# An antibody Fv against a DNA primase

The starting design was an antibody Fv that sat against a DNA primase from Alphaproteobacteria, using loops from both its heavy and light chains.

Target, possibly a single domain of the primase: MTQSCASTLTRSLLGPDIFGAVNAAALPRLETLCRTWAPGGVTRGAEYLALNPTRNDRSIGSFCVNLRTGRWADFATGDAGGDPIALYAYLHGLKQIDAARRLALELGVAT

Starting design: VH: QVQLVQSGAEVKKPGSSVKVSCKASGGTFEDGAMHWVRQAPGQGLEYLGYIIPFPDKANYNEKFKGRVTITADKSTSTAYMELSSLRSEDTAVYYCARTSGSAYEEALQYWGQGTMVTVSS VL: DVVMTQSPLSLPVTLGQPASISCRSSQSLLTGNGNTNLYWFQQRPGQSPRRLIYKASNRDSGVPDRFSGSGSGTDFTLKISRVEAEDVGVYYCMQSVQLPYTFGQGTKLEIK

This is the structural model for those sequences.
């Protein structure tokens, strides 16, 4: 299986970058977070593959998270995102800022 | 703000191929899918497939089995849709579309201007 | 494939009056994250589609507040509280719960 999420996102914003801080804190713990959010997956190289909990997914293979970059996709639906905040937002049906705030709290990231 | 600019109209003969380009500006090209949709004259919208430019993986509507190829060039922020073995019923306006990158808002937020492909015998 | 059925297919409306367009899906569009993957698009004559509503009830930026989306499960409605001349065009619903994404047949709104 080819590595699917190789590039590093850089988010450039005017003012403070809570998104950068939260994403950076999530990456080292991302496999543990993914096993909480989408349990029962398998890790193959740098990728975590799991059933997508947002749909009636019956086979592992379409929903993947790159554990080095935080980039993720579901190739059955075309859903995709570039970082752990986007993944958290997707899995919980949240706007990006709300996901960032919740994930910051979970990870102990000061705001 | 994402902008999508497509290549110009094409007139093709049956049995040939067409390759339509869609250049994106604004946003991060790699972070979401680029979708392709077509509309035959006087008809509704029909979904063709998508590509996620990184890792450059595409998926297709089974209806177009083997005739559609969707690719992307990250260096130019351009996606391509190629339709082969053209038939007269492939006459349509072809659109590219994508999201702004927000997971909450995900589907087909920004659209290209459309590319008319006419297949005449 | 998820079948999307719109009614009416033709909708003549007097300026300033309300309009309502129905969309029904062959299966629930509610996903496991609590969102409903239903979208509304407007296509003015000669133009590309424009997204109006995402996730069943959320207006896109720049869409007038006379447009509203509602519904859940399999039954959805787009309403225009007071139709203006610029609202002429074809309206489509779409689902994104599974590939291929599928659209309703379209509802052509005209001023009578």
């Amino acid at each position: 299986m080819t590595q699917s999420c190789a590039s590093t996102l850089t988010r450039s914003l005017l003012g403070p970058d809570i998104f950068g801080a939260v994403n950076a804190a999530a990456l080292p713990r991302l496999e543990t977070l993914c096993r909480t959010w989408a349990p029962g997956g398998v890790t193959r190289g740098a990728e975590y593959l799991a059933l997508n909990p947002t749909r009636n997914d019956r086979s592992i293979g379409s929903f993947c998270v790159n554990l080095r970059t935080g980039r993720w996709a579901d190739f059955a639906t075309g859903d995709a995102g570039g970082d752990p905040i986007a993944l958290y937002a997707y899995l919980h049906g949240l706007k990006q800022i709300d996901a960032a705030r919740r994930l910051a709290l979970e990870l102990g990231v000061a705001t | 703000q994402v902008q999508l600019v497509q290549s110009g109209a094409e007139v093709k003969k049956p049995g040939s191929s067409v390759k339509v380009s869609c250049k994106a500006s604004g946003g991060t090209f790699e972070d979401g899918a680029m979708h392709w949709v077509r509309q035959a004259p006087g008809q509704g919208l029909e979904y063709l497939g998508y590509i996620i430019p990184f890792p450059d993986k595409a998926n297709y509507n089974e209806k177009f089995k083997g005739r559609v190829t969707i690719t992307a060039d990250k260096s130019t922020s351009t996606a391509y849709m190629e339709l082969s073995s053209l038939r007269s019923e492939d006459t349509a306006v072809y659109y590219c579309a994508r999201t702004s990158g927000s997971a909450y808002e995900e589907a087909l937020q920004y659209w290209g201007q459309g590319t008319m492909v006419t297949v005449s015998s | 494939d998820v079948v999307m059925t719109q009614s009416p297919l033709s909708l003549p409306v007097t300026l300033g009056q309300p309009a309502s367009i129905s969309c029904r899906s062959s299966q629930s569009l509610l996903t496991g994250n609590g969102n409903t993957n239903l979208y509304w698009f407007q296509q003015r004559p000669g133009q590309s589609p424009r997204r109006l509503i995402y996730k069943a009830s959320n207006r896109d930026s720049g869409v007038p507040d006379r447009f509203s989306g509602s519904g859940s499960g399999t039954d959805f409605t787009l309403k225009i509280s007071r139709v203006e001349a610029e609202d002429v065009g074809v309206y489509y619903c779409m689902q994104s719960v599974q590939l291929p994404y599928t659209f309703g047949q379209g509802t052509k709104l005209e001023i009578k």

All structures, gains, losses and neutral effects described here were computed rather than measured. Numbering runs sequentially along each chain and follows no antibody scheme.

In CDR-H2, heavy Y50, I52, P55, K57 and N59 surrounded target F75. Heavy F54 lay against target R71, which formed a salt bridge with heavy D31. CDR-H3 reached target Y90 and G93 to K95, while the light chain met the regions around target T54, T77 and G93.

## The CDR-H3 and CDR-L1 loops

The first variant paired heavy E106N with light G32H and gave a predicted loss, so the start remained the working design. Heavy E106 had sat near the like charge of target D79, and light G32 had shared a backbone hydrogen bond with target T54. The variant could not be placed reliably. Histidine may have crowded a spot suited to glycine, but neither change was tested alone.

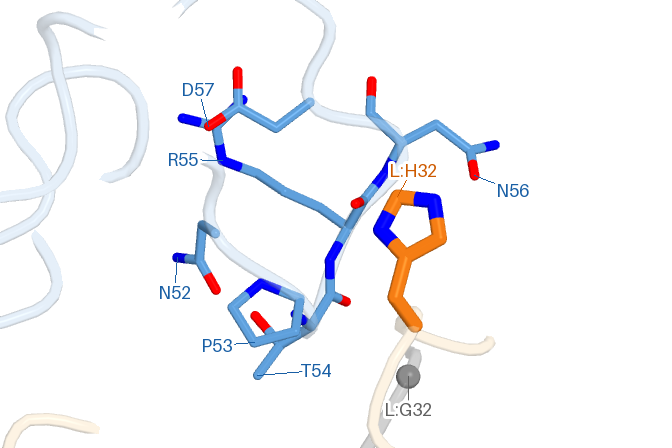
Light G32H overlaid on the earlier pose near target T54 and R55, with the old side chain gray, the new one orange and target residues blue. Here and below, any dashes link polar atoms that lie close in one sampled model; the description keeps to bonds found in a majority of the models.

## Around target F75

Heavy P55S brought a large predicted gain and entered the working design. Serine lay against target F75, as proline had. Elsewhere, heavy E30 gained a salt bridge to target R71 and heavy F54 reached target W72, while heavy Y50 and Y104 gave up some packing. Proline restricts the backbone, so replacing it may have let the loop settle differently.

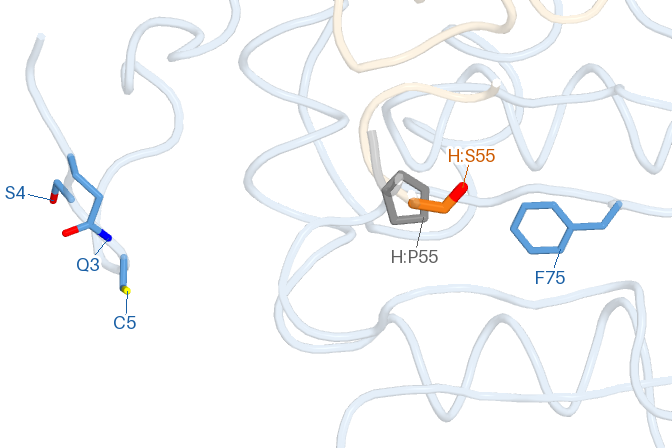
Heavy P55S with target Q3, S4, C5 and F75.

Heavy K57E was predicted to be strongly deleterious and was dropped. Lysine had rested against target F75, and no dependable pose emerged with glutamate. An aromatic face generally suits lysine's long aliphatic stem and positive tip better than a carboxylate, which may explain the loss.

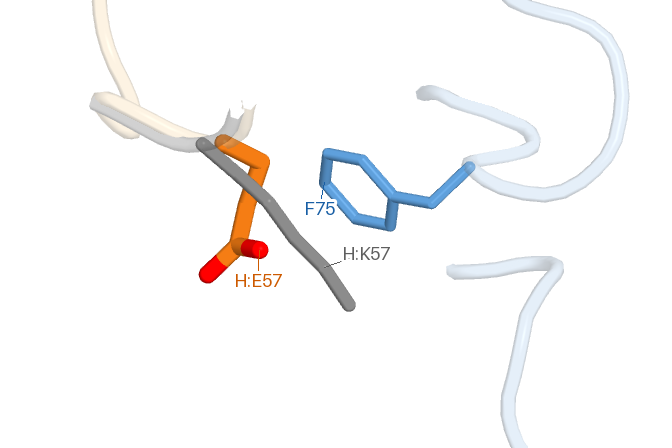
Heavy K57E overlaid on the earlier pose beside target F75.

The shorter acid, heavy K57D, was also expected to hurt badly, and lysine stayed. Again the binder's placement was uncertain. Similar results at both lengths suggested that negative charge was unwelcome here, although lost packing against target F75 could also account for them.

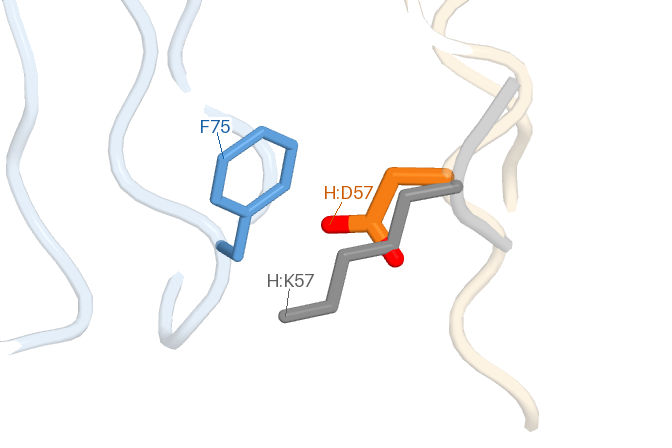
Heavy K57D overlaid on the earlier pose beside target F75.

## Target R71, W72 and the neighbouring strand

Heavy D31T was predicted to be neutral and was not adopted. Threonine gave up the salt bridge to target R71 and a backbone hydrogen bond to target G81, but still touched target R71 and G82. That salt bridge appeared dispensable, perhaps because heavy E30 also paired with the arginine.

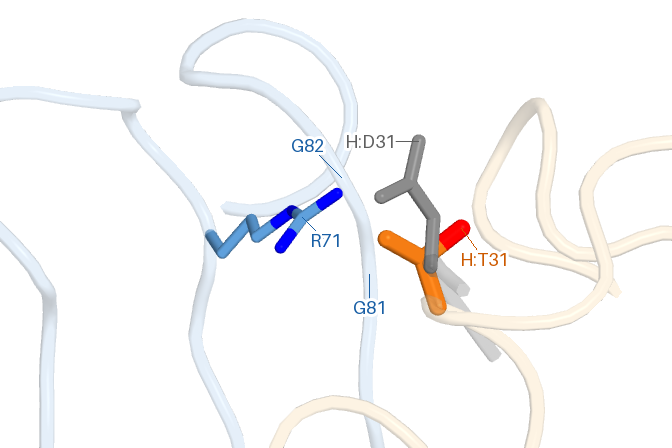
Heavy D31T with target R71, G81 and G82.

A predicted loss followed heavy Y104L, which was set aside. In the working design, tyrosine lay against target W72 and Y90, whereas leucine found no consistent partner. Leucine may have kept bulk in the loop without supplying the packing to offset it.

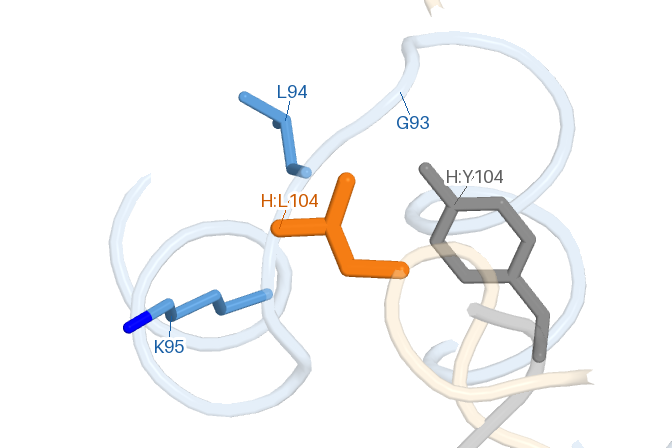
Heavy Y104L near target G93, L94 and K95, with the old binder overlaid on the new pose.

Heavy F54W and Y104G together were predicted to be beneficial, and both joined the working design. Tryptophan's larger ring kept the contacts with target R71 and W72 and extended to target C64 and A73. Glycine gave up tyrosine's packing but formed a backbone hydrogen bond with target A80, possibly because a residue without a side chain could approach more closely. Either change, or both, could have supplied the gain.

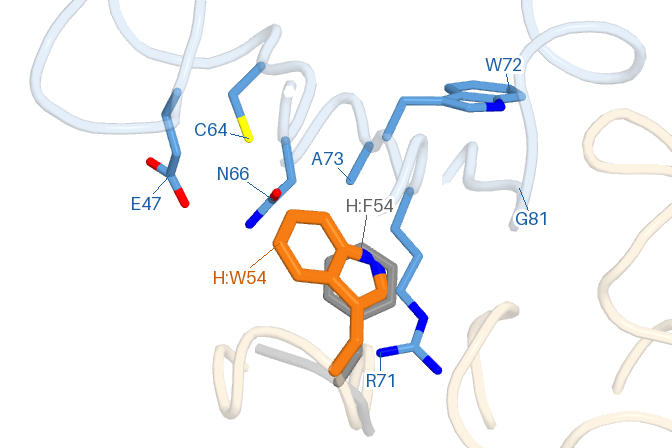
Heavy F54W with target C64, R71, W72 and A73.

Heavy A33T was expected to make little difference, so alanine stayed. Alanine had only grazed target G78 and A80, while threonine made a hydrogen bond to the backbone of target G78. Heavy I52 also reached that glycine, but light L99 lost contact with target T77, so the effects may have cancelled.

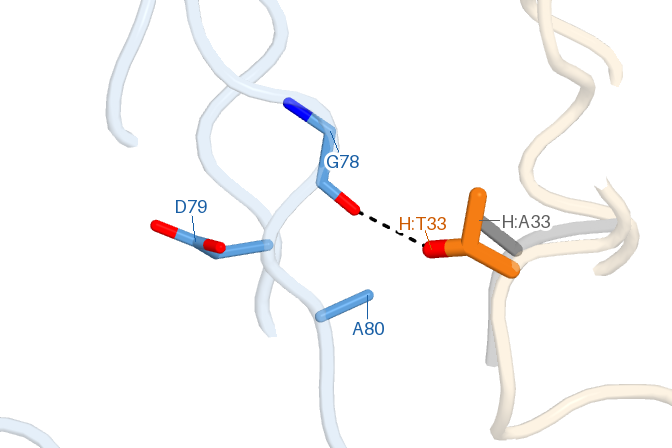
Heavy A33T with target G78, D79 and A80.

## Across the site, from target R71 to T54 and Q96

Combining heavy E30D with light N33D produced a large predicted loss, and neither was kept. Heavy D30 preserved the salt bridge to target R71 without glutamate's packing. Light D33 still touched target T54 but lost target H92, G93 and the hydrogen bond to the backbone of target Y90. Unlike asparagine, aspartate has no side-chain donor for a backbone carbonyl, a plausible cost that could not be separated from the heavy-chain change.

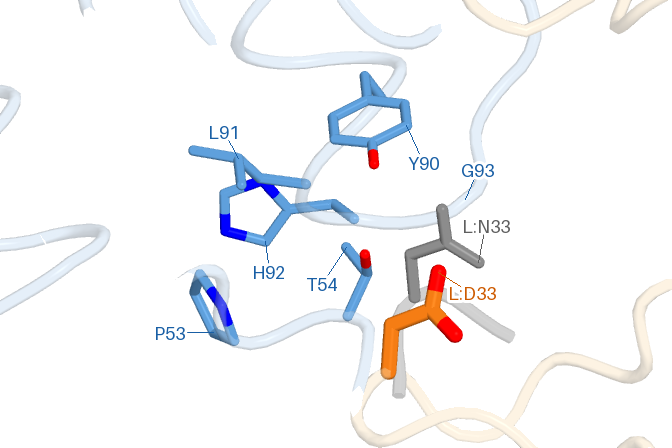
Light N33D with target T54, Y90, H92 and G93.

Heavy E30Q with heavy A33F was expected to hurt severely, leaving the working design as it was. No trustworthy pose was obtained. Glutamine removed the charge that had paired with target R71, and phenylalanine may have been too large for the space beside target G78 and A80, where alanine and threonine had both fitted.

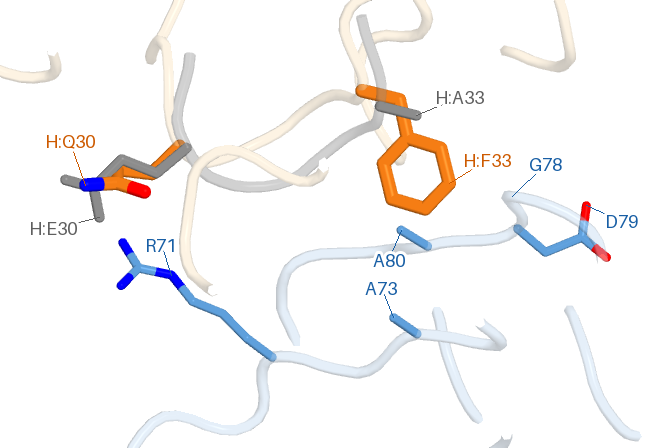
Heavy A33F and E30Q overlaid on the earlier pose near target R71, G78 and A80.

For heavy D31Q with heavy A103I, the prediction was a large loss, and the pair was discarded. Glutamine stayed against target G82 but lost the salt bridge to target R71. Where alanine had only brushed target Q96, isoleucine made a backbone hydrogen bond to it and met target W72 and A86. Heavy W54, however, lost target A73. Since heavy D31T had been neutral earlier, the missing salt bridge seemed an incomplete explanation, and the added bulk may have shifted the fit.

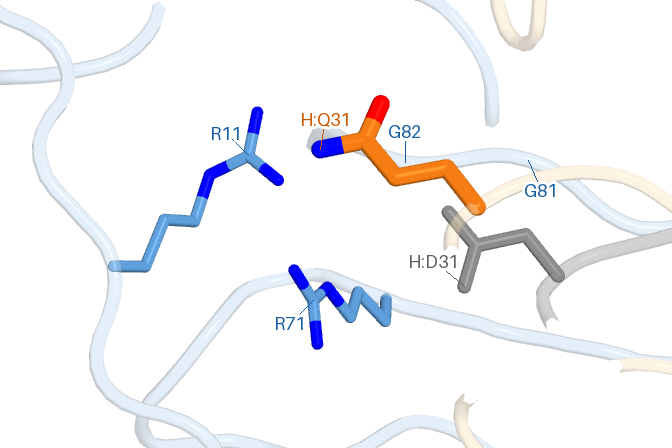
Heavy D31Q with target R11, R71, G81 and G82.

The variant carrying heavy W54Y and S102D was predicted to be strongly deleterious and went no further. Its pose was unresolved. Tyrosine may have covered less of the surface that tryptophan spanned, from target C64 to A73. Heavy S102 had been close to target D83, so aspartate there may also have introduced repulsion.

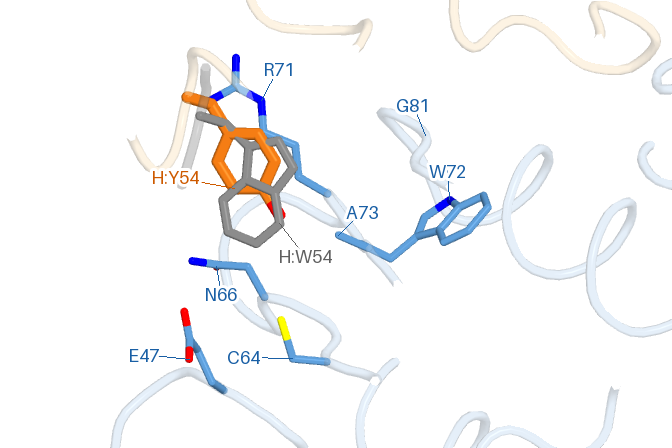
Heavy W54Y overlaid on the earlier pose near target C64, R71, W72 and A73.

Heavy K57F with light N33M gave a large predicted loss, and both were left behind. Phenylalanine kept contact with target F75 and added target Q3. Methionine lay against target P53, T54 and L91 but lost target H92, G93 and the hydrogen bond to target Y90. Heavy N59 also lost its bond to the backbone of target F75. New contacts near the target's N terminus apparently did not compensate for these losses.

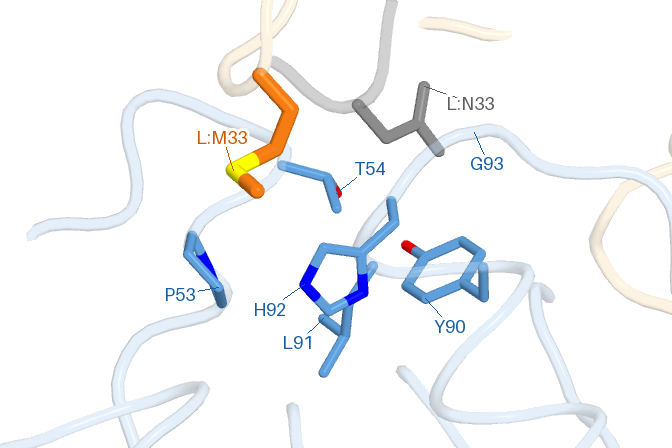
Light N33M with target P53, T54, Y90 and L91.

## The target's F75 to G78 stretch and Q96

Heavy Y50F was expected to help and was carried into the working design. Removing the hydroxyl cost a hydrogen bond to the backbone of target F75, but the ring kept its packing against target F75 and G78 and added target T77. Heavy W54 also reached target F75. A buried hydroxyl must repay the cost of leaving water, and snug nonpolar packing may have been worth more here.

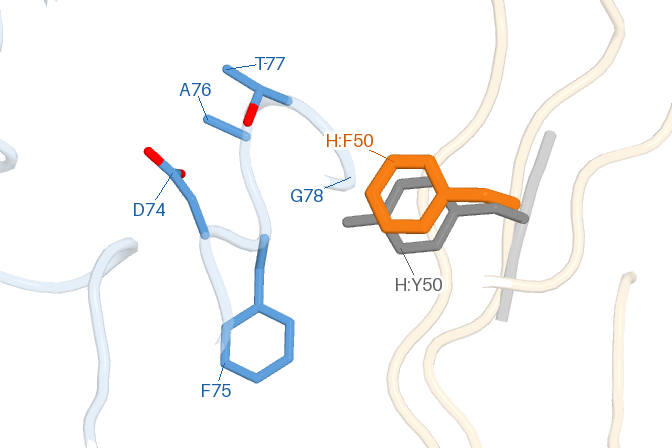
Heavy Y50F with target F75, T77 and G78.

Heavy S102G had a neutral predicted effect, and serine was retained. Both residues made a backbone hydrogen bond with target Q96, suggesting that the serine side chain contributed little.

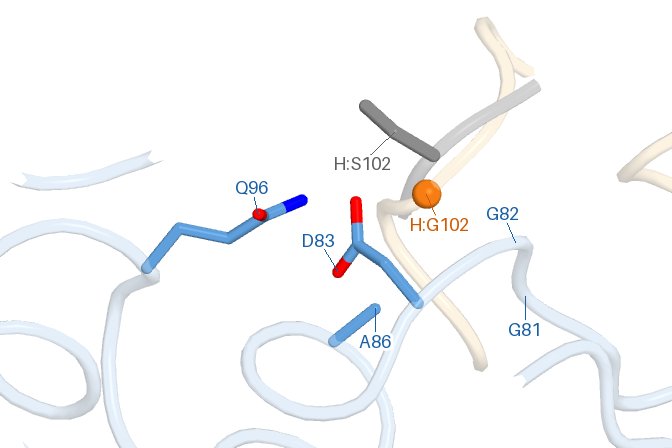
Heavy S102G with target D83, A86 and Q96.

## The whole interface

The best design in the series carried heavy Y50F, F54W, P55S and Y104G, with the light chain unchanged. It showed a large predicted gain over the start, and its interface was modelled with confidence.

Final design: VH: QVQLVQSGAEVKKPGSSVKVSCKASGGTFEDGAMHWVRQAPGQGLEYLGFIIPWSDKANYNEKFKGRVTITADKSTSTAYMELSSLRSEDTAVYYCARTSGSAGEEALQYWGQGTMVTVSS VL: DVVMTQSPLSLPVTLGQPASISCRSSQSLLTGNGNTNLYWFQQRPGQSPRRLIYKASNRDSGVPDRFSGSGSGTDFTLKISRVEAEDVGVYYCMQSVQLPYTFGQGTKLEIK

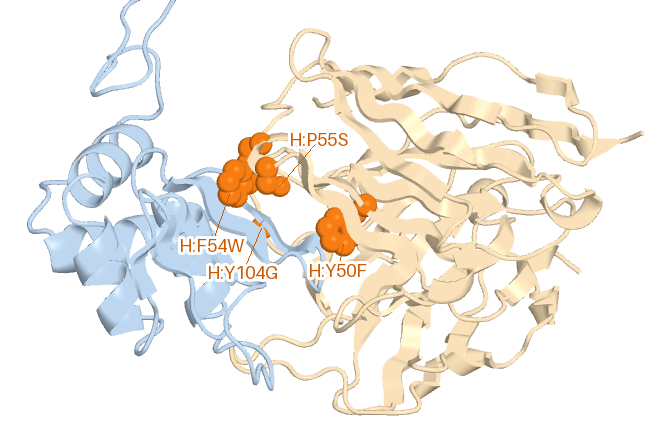
The final complex, with the target pale blue, the binder pale orange and side chains that differ from the start as orange spheres.

Around target F75, the predictions favored phenylalanine at heavy 50, serine over proline at heavy 55 and lysine at heavy 57, with heavy I52 and N59 completing the site. Near target R71, they favored glutamate at heavy 30 and a broad aromatic ring at heavy 54. They also favored glycine at heavy 104 and light 32, and asparagine at light 33 to bond with the target backbone. The preferences at heavy 30 and 54, light 32 and 33, and for glycine at heavy 104 rested on paired changes and were less certain.

Threonine at heavy 31 or 33 and glycine at heavy 102 were tolerated. The predictions argued most clearly against acids at heavy 57, proline at heavy 55 and leucine at heavy 104, and more tentatively against bulky side chains at heavy 33 or 103 and an acid at heavy 102.